Tuning a nanobody against a DUF7673 family protein

The surface this nanobody covers on its target, a DUF7673 family protein from Pseudomonadota, is mostly helical. A stretch near the C-terminus presents a histidine and a lysine among small side chains, bordered by a tryptophan and a nonpolar patch near the N-terminus. All structures and outcomes described here are computed predictions, not measurements.

Target sequence: MAHLIEQMAYVGQTPWHGLGNQLSACKSTKGAEALTRLITIAKRDTGQSKRVADFLLSWWNATSCGGFDLTDLWSVDAEIADDMLVVIGLIRETRAYPDTLGTEVHAQFKALVALWRPALCDA

Starting nanobody: QVKLEESGGGLVQAGGSLRLSCAASGSTSSILSMGWFRQAPGKEREFVADIFFSGGLTYYADSVKGRFTIYRDNYKNTVYLQMNSLKPEDTAVYYCNAFIVDTLASYWGQGTQVTVSS

The two are predicted to dock like this:
Amino acid sequence: MAHLIEQMAYVGQTPWHGLGNQLSACKSTKGAEALTRLITIAKRDTGQSKRVADFLLSWWNATSCGGFDLTDLWSVDAEIADDMLVVIGLIRETRAYPDTLGTEVHAQFKALVALWRPALCDA
Amino acid sequence: QVKLEESGGGLVQAGGSLRLSCAASGSTSSILSMGWFRQAPGKEREFVADIFFSGGLTYYADSVKGRFTIYRDNYKNTVYLQMNSLKPEDTAVYYCNAFIVDTLASYWGQGTQVTVSS
């Protein structure tokens, strides 16, 4: 498990170009940019990175990954909380799970699962 | 290095069925999940279905729920996509995808053509 966190740190150094136009079903550029920033933060090894991952994975699959405690908005930087609010708007407008938003979003969320939900990785 | 080999595509009449297969070989010990995307001409590659190797959790695009079933062979790194009640809108190149924990990366097959005639 700690080994996977270290692997995510190496992956975080690899160029990540953001979502660009892969969210073709979504018309919000601000939503795509906020999501890109949150994914980048969620790949770091910090307490607020964990809270960002909890937020994102609750959208992907709350049953398997757990929900998001709303009071964690108090425990992240204001810029991060603002981006969470923007992504909530994105979720509301697109009515879609992350897996269906494009190949890059799919890969990024799989990386977050590998990092933060190791029980789903065990066979 | 993971290598994906797809099969099972072809021409079928609307309402018909096809089964796609994808066999993973090479460094396969840490497959998190395998799944299928599809791409129609002039469109982005879109998600179809996914299966996690641990626990067998499955996910489907809304457009295929109830018609398509993804499952795996418990004894090898092969996944299948059973496609029933096919519609012309399902016409696309279908790509197998695998996500590998050790590399934190997605790997893709070459694609198999599915054509559904009206």
């Amino acid at each position: 498990m700690a080994h996977l966190i270290e692997q995510m740190a190496y992956v975080g150094q690899t160029p990540w170009h953001g979502l660009g136009n892969q969210l073709s079903a979504c018309k919000s550029t601000k939503g795509a940019e906020a999501l890109t920033r949150l994914i980048t933060i969620a790949k770091r090894d910090t307490g607020q990175s964990k809270r960002v991952a909890d937020f994102l994975l609750s959208w992907w699959n709350a049953t398997s990954c757990g929900g998001f405690d709303l009071t964690d908005l108090w425990s992240v930087d204001a810029e991060i909380a603002d981006d969470m609010l923007v992504v909530i708007g994105l979720i509301r407008e697109t009515r879609a799970y992350p897996d269906t938003l494009g190949t890059e979003v799919h890969a990024q969320f799989k990386a977050l699962v590998a990092l933060w939900r190791p029980a789903l990785c065990d066979a | 290095q993971v290598k994906l080999e797809e099969s099972g595509g072809g021409l079928v009449q609307a309402g018909g069925s096809l089964r796609l297969s994808c066999a993973a070989s090479g460094s396969t010990s840490s497959i998190l999940s395998m799944g299928w995307f599809r791409q129609a001409p002039g469109k982005e590659r879109e998600f179809v279905a996914d299966i996690f190797f641990s626990g067998g959790l499955t996910y489907y695009a809304d457009s295929v729920k109830g018609r398509f079933t993804i499952y795996r062979d418990n004894y090898k790194n092969t996944v299948y996509l059973q496609m029933n009640s096919l519609k012309p809108e399902d016409t696309a190149v279908y790509y197998c995808n695998a996500f590998i924990v050790d590399t934190l990366a997605s790997y893709w097959g070459q694609g198999t053509q599915v054509t559904v005639s009206s």

At the start, binder Asp50 forms a salt bridge with target Lys110 and a hydrogen bond with target His106, while binder Phe99 lies against the same helix. Each candidate makes one or more swaps in the reference, the best nanobody so far.

The first candidate is F52L, in CDR2, where binder Phe52 rests against target Trp60 and Lys110. Predicted binding is stronger. Leucine keeps the tryptophan contact but no longer presses on the lysine, and binder Leu104 eases off target Gln7. A smaller aliphatic side chain may fit this space more comfortably than a ring. F52L joins the reference.

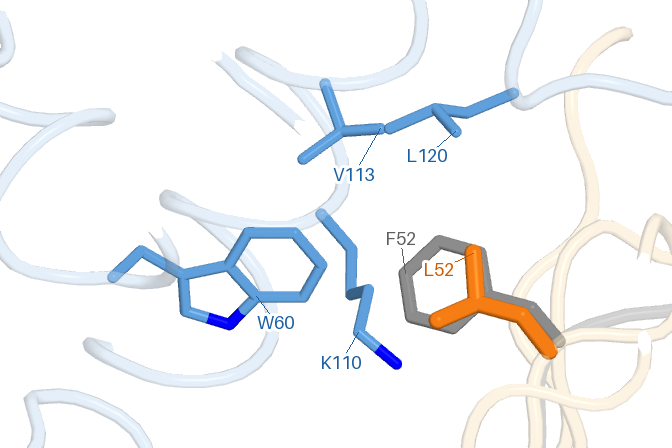
F52L, with the old side chain in gray, the new one in orange, and target Trp60, Lys110, Val113 and Leu120 in blue. Each close-up shows one of several predicted models, with close polar atoms joined by dashes; the description keeps to bonds found in a majority of the models.

Next comes L57V+N97G+F99D+L104K. Binder Phe99 covers target Ala107, Lys110 and Ala111, whereas Leu57 in CDR2 and Asn97 and Leu104 in CDR3 only graze the target. The candidate comes out far behind in the prediction, with no reliable binding pose. Burying a charge in place of the ring is a plausible cause, but the simultaneous swaps prevent assigning blame.

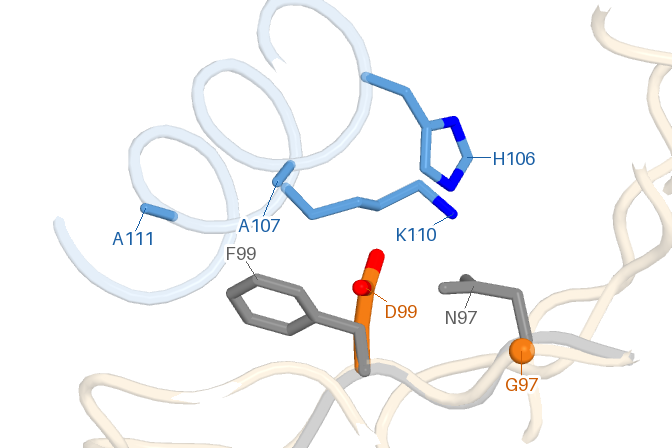
F99D and N97G, overlaid on the reference pose beside target His106, Ala107, Lys110 and Ala111.

F99M changes only that CDR3 ring over target Ala107, Lys110 and Ala111. Predicted binding is much weaker, and the nanobody cannot be placed with confidence. Methionine is also hydrophobic, so the small alanines may leave a shallow surface that needs a flat, rigid partner.

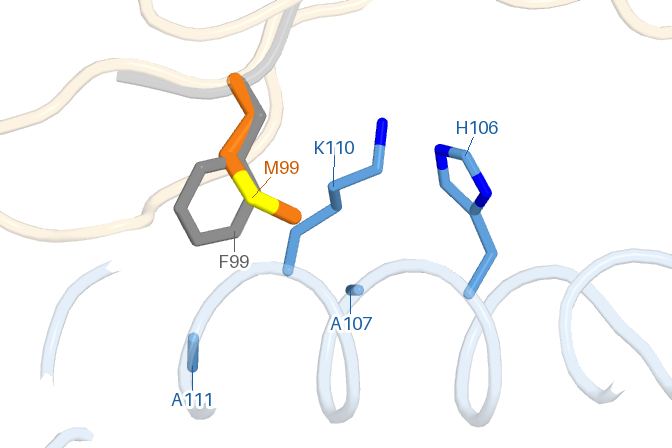
F99M on the reference pose, with target His106, Ala107, Lys110 and Ala111.

D50N replaces the CDR2 aspartate that pairs with target Lys110. The swap is predicted to be very damaging, leaving no dependable pose. Asparagine has nearly the same shape but no charge, which suggests that the salt bridge anchors the interface.

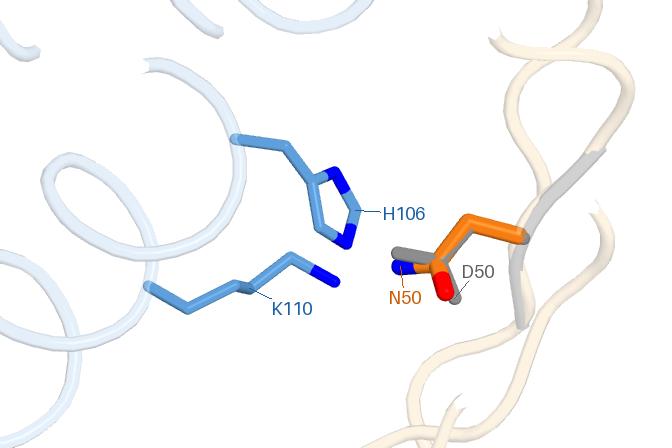
D50N on the reference pose, next to target His106 and Lys110.

L57S alters a CDR2 leucine in light contact with target Asn61 and Ser64. It falls far behind in the prediction, and the docking becomes uncertain. Such faint contacts do not explain the loss, though a bulky nonpolar residue here may support the shape of CDR2.

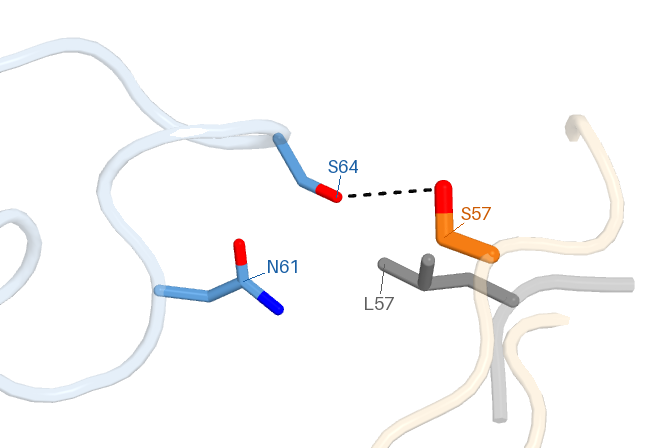
L57S beside target Asn61 and Ser64.

With S54D, the change is to a CDR2 serine that skims target Ala119, Leu120 and Asp122. Predicted binding is far weaker, and no convincing pose emerges. The added carboxylate would sit near target Asp122, so repulsion is a likely reason.

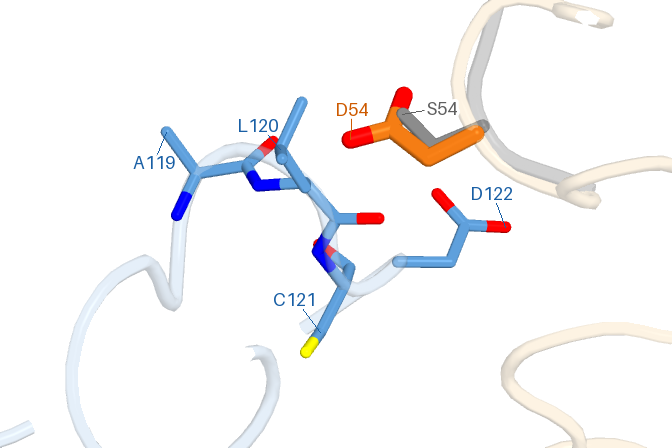
S54D overlaid on the reference pose, near target Ala119, Leu120, Cys121 and Asp122.

L104K now appears alone. Binder Leu104 brushes target Met8, Ala111, Ala114 and Leu115. The candidate comes out well behind in the prediction. The pose shifts, the lysine only grazes target Gln13 and Leu115, and binder Phe99 loses its packing against target Ala107. A charged tip probably suits this nonpolar patch poorly.

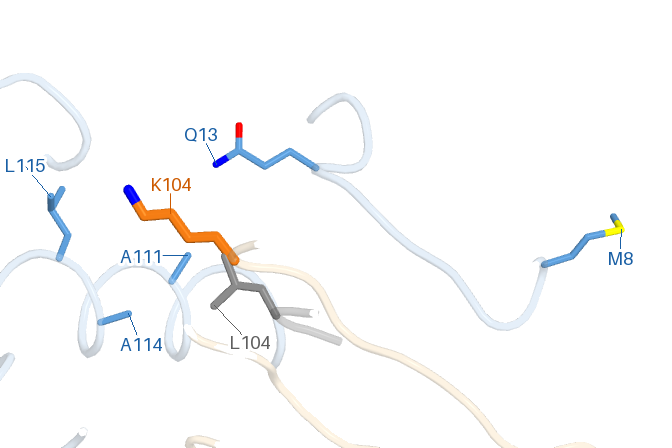
L104K among target Met8, Gln13, Ala111, Ala114 and Leu115.

L104I exchanges the same leucine, at the edge of the same patch, for its isomer. Predicted binding is much weaker, even though isoleucine settles against target Leu4, Gln7, Met8 and Val11. The contacts do not account for this result, a reminder that closer packing at one residue need not improve the whole interface.

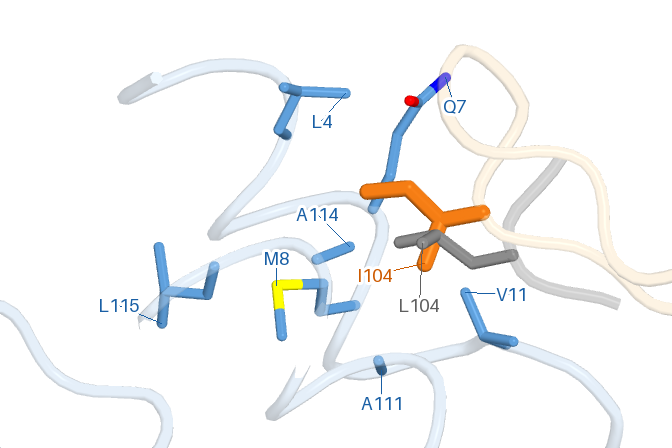
L104I with target residues including Leu4, Gln7, Met8 and Val11.

In CDR1, L32H replaces a leucine lying against target Lys110 and Cys121. This is predicted to be severely damaging, and the complex has no trustworthy arrangement. Leucine can cover the cysteine and the hydrocarbon stem of the lysine, a job the more polar histidine probably does badly.

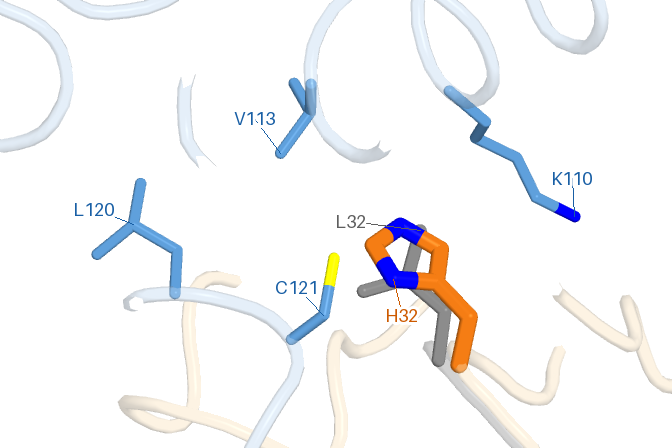
L32H near target Lys110, Val113, Leu120 and Cys121.

S33D+S54D+L57G+V101K spans all three CDRs. Binder Ser33 hydrogen-bonds to target Lys110 and binder Val101 rests on target Cys121, while the other two positions make glancing contacts. Predicted binding is far weaker. The nanobody docks differently: its Asp33 forms a salt bridge with target Lys110 and a hydrogen bond with target His106, but its Asp54 lands near the like-charged target Asp99. Binder Gly57 and Lys101 hardly engage. The new salt bridge apparently cannot make up for the other changes, which include S54D, already unfavorable alone.

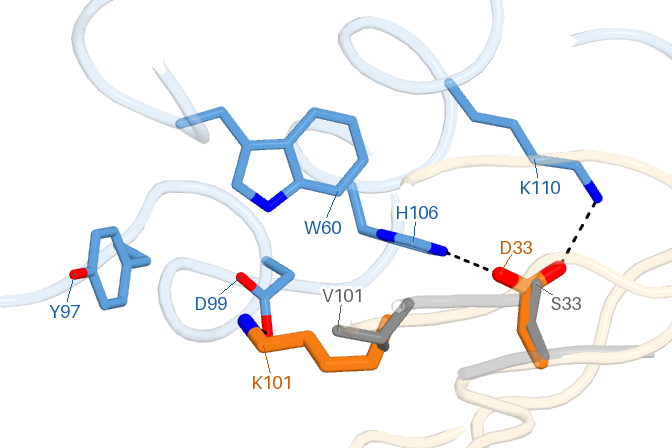
S33D and V101K, with the reference overlaid on the candidate's pose, beside target Trp60, Tyr97, Asp99, His106 and Lys110.

F99W enlarges the binder ring that covers target Ala107, Lys110 and Ala111. The prediction puts it far behind, without a settled pose. Taken with the methionine result, this suggests that the site needs phenylalanine's particular size and shape, and that being aromatic or hydrophobic is not enough.

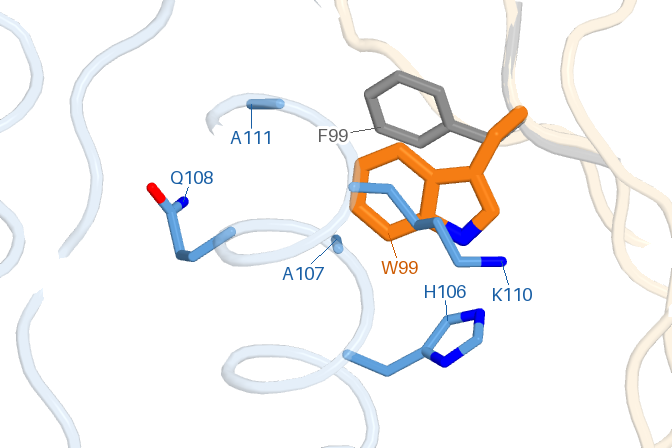
F99W on the reference pose, with target His106, Ala107, Gln108, Lys110 and Ala111.

V101W enlarges the CDR3 valine that touches target Cys121. The swap is predicted to be advantageous. Tryptophan keeps that packing and adds a hydrogen bond to the cysteine's backbone. Meanwhile, binder Tyr59 leaves target Asn61 to hydrogen-bond with target Trp60 and Asp99 and lean on target Tyr97. The indole probably helps by offering both a broad surface and an NH donor, which valine's side chain lacks. The reference now carries F52L+V101W.

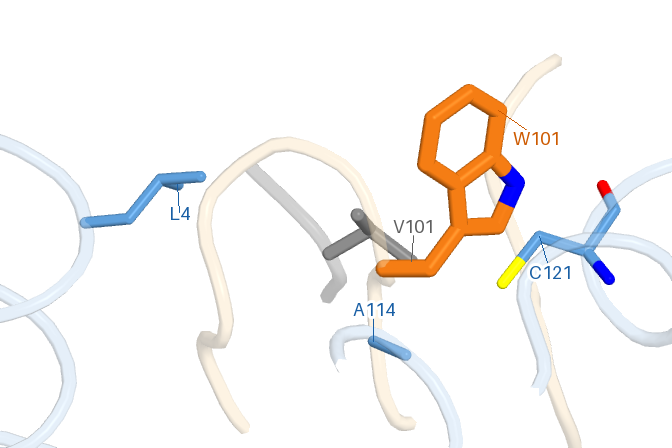
V101W with target Leu4, Ala114 and Cys121.

The next candidate is L57I+Y59F+N97T+T103E. Binder Leu57 now rests on target Asn61, binder Tyr59 makes the bonds just described, and binder Asn97 hydrogen-bonds to target His106. The binder's Thr103 has no lasting contact. The set is predicted to be tolerated, with binding about unchanged, and the reference stays. Binder Phe59 packs against target Trp60 and Asn61, Ile57 makes only light contact, and Thr97 and Glu103 find no steady partner. The lost hydrogen bonds seem dispensable, although opposing effects could cancel.

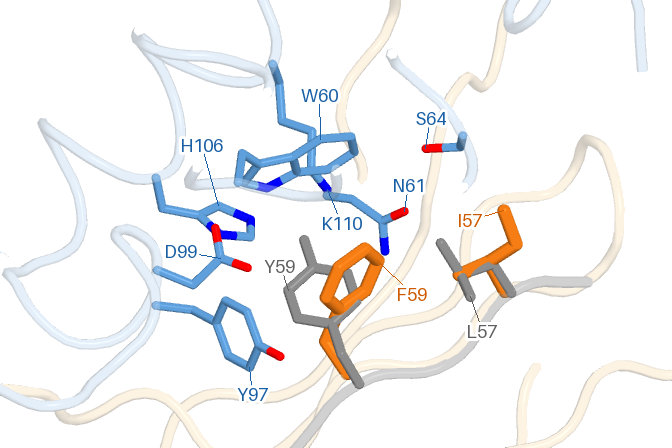
Y59F and L57I with target residues including Trp60, Asn61, Ser64, Tyr97 and Asp99.

L32R+D50L+F53L+Y59F combines the same tyrosine swap with three others. Binder Leu32 lies against target Lys110, Val113 and Cys121, binder Asp50 holds the salt bridge, and binder Phe53 has no consistent contact. Predicted binding is much weaker, with no credible pose. Losing the aspartate while placing arginine near target Lys110 is probably costly, in line with the earlier single swaps at those positions, but the effects cannot be separated here.

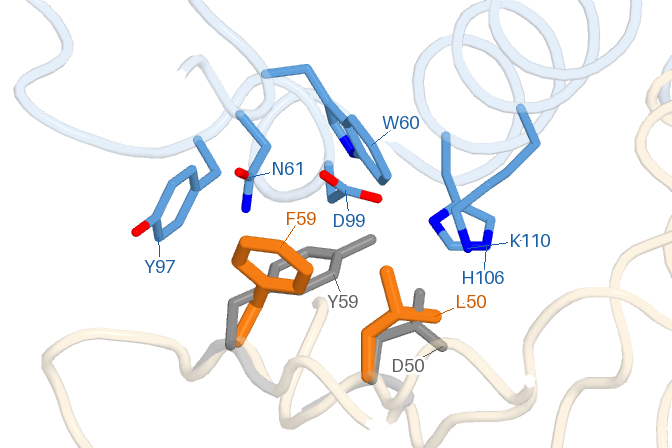
Y59F and D50L on the reference pose, with target Trp60, Asn61, Tyr97, Asp99, His106 and Lys110.

L52I+S54K+Y59T+D102E mainly reworks CDR2. Binder Leu52 touches target Trp60 and Leu120, binder Ser54 also meets that leucine, binder Tyr59 bonds to target Trp60 and Asp99, and binder Asp102 skims target Gln7. This candidate comes out ahead in the prediction, and all four swaps enter the reference.

Binder Ile52 now fits against target Trp60 and Lys110. Binder Lys54 hydrogen-bonds to the backbone of target Ala119 and lies along target Leu120 and Asp122, while the new Thr59 and Glu102 make only faint contact. Binder Asp50 regains its hydrogen bond to target His106 as binder Asn97 loses its own, and binder Ser33 trades its bond to target Lys110 for packing. Lysine plausibly suits the acidic end of the target, though no one swap can take the credit.

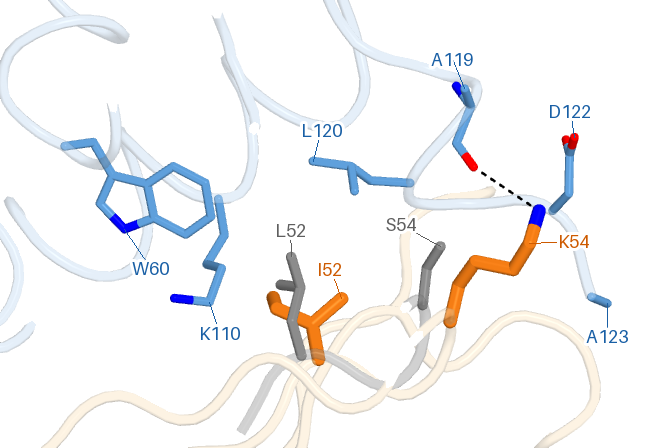
S54K and L52I with target Trp60, Lys110, Ala119, Leu120, Asp122 and Ala123.

K54L replaces the lysine that reaches target Ala119, Leu120 and Asp122. It is predicted to be highly damaging, and the pose is no longer well defined. Leucine offers neither a side-chain hydrogen bond nor a positive charge. Together with S54D, this points to a position that prefers a donor and disfavors acidic or purely nonpolar residues.

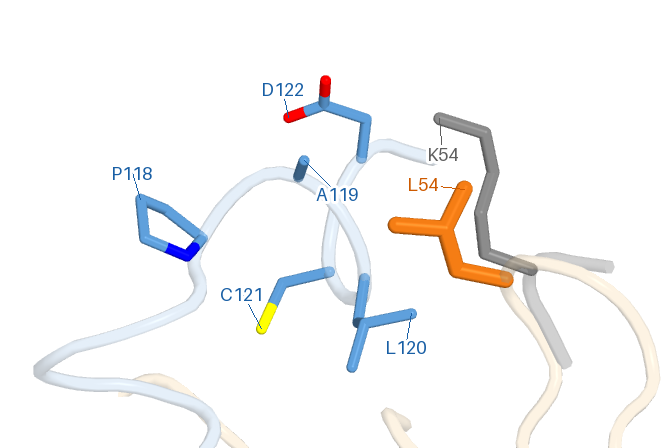
K54L on the reference pose, alongside target Pro118 through Asp122.

I52F restores the original ring where binder Ile52 meets target Trp60 and Lys110. Predicted binding is weaker. Phenylalanine keeps those contacts and also reaches target Val113 and Leu120, but binder Leu32 loses its hold on that valine, and binder Ser33 returns from packing to hydrogen bonding with target Lys110. The ring may crowd its neighbors, which agrees with the F52L result.

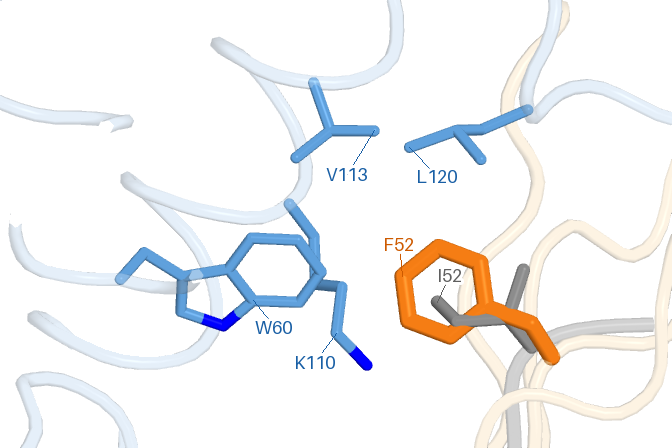
I52F with target Trp60, Lys110, Val113 and Leu120.

The best design overall carries F52I+S54K+Y59T+V101W+D102E relative to the start. Its predicted binding is much stronger than the starting nanobody's, and its interface is modelled with confidence.

Final nanobody: QVKLEESGGGLVQAGGSLRLSCAASGSTSSILSMGWFRQAPGKEREFVADIIFKGGLTTYADSVKGRFTIYRDNYKNTVYLQMNSLKPEDTAVYYCNAFIWETLASYWGQGTQVTVSS

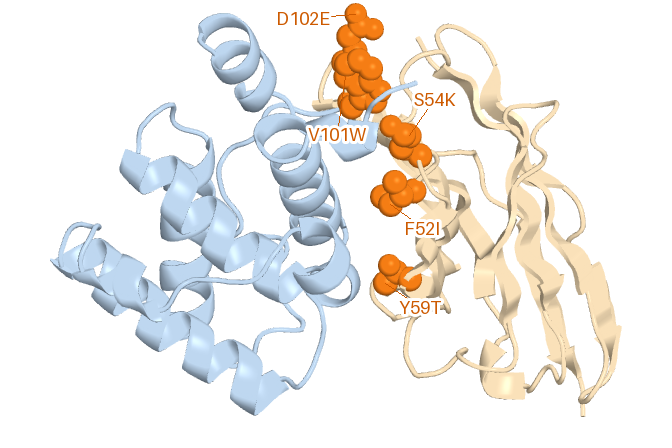
The whole final complex, with the target in pale blue, the binder in pale orange, and side chains that differ from the start as orange spheres.

Against this target, the predictions favor a binder built around target Lys110, with a negative charge at binder position 50, leucine at 32, and phenylalanine at 99 over the neighboring alanines. Binder framework residues Phe37, Arg45, Phe47 and Trp108 cover the area around target Thr103 and His106, though none is varied here. Around this core, the predictions favor a branched aliphatic residue at binder position 52 against target Trp60, and lysine at 54 and tryptophan at 101, both bonding to backbone near the target's C-terminus. Leucine is best kept at binder position 104 and a similarly bulky nonpolar residue at 57, while 59, 97, 102 and 103 appear more forgiving, judging only from combined swaps. In the binder, the predictions argue against neutralizing Asp50, replacing Phe99 even with a similar residue, returning phenylalanine to 52, putting aspartate or leucine at 54, and making 32, 57 or 104 polar.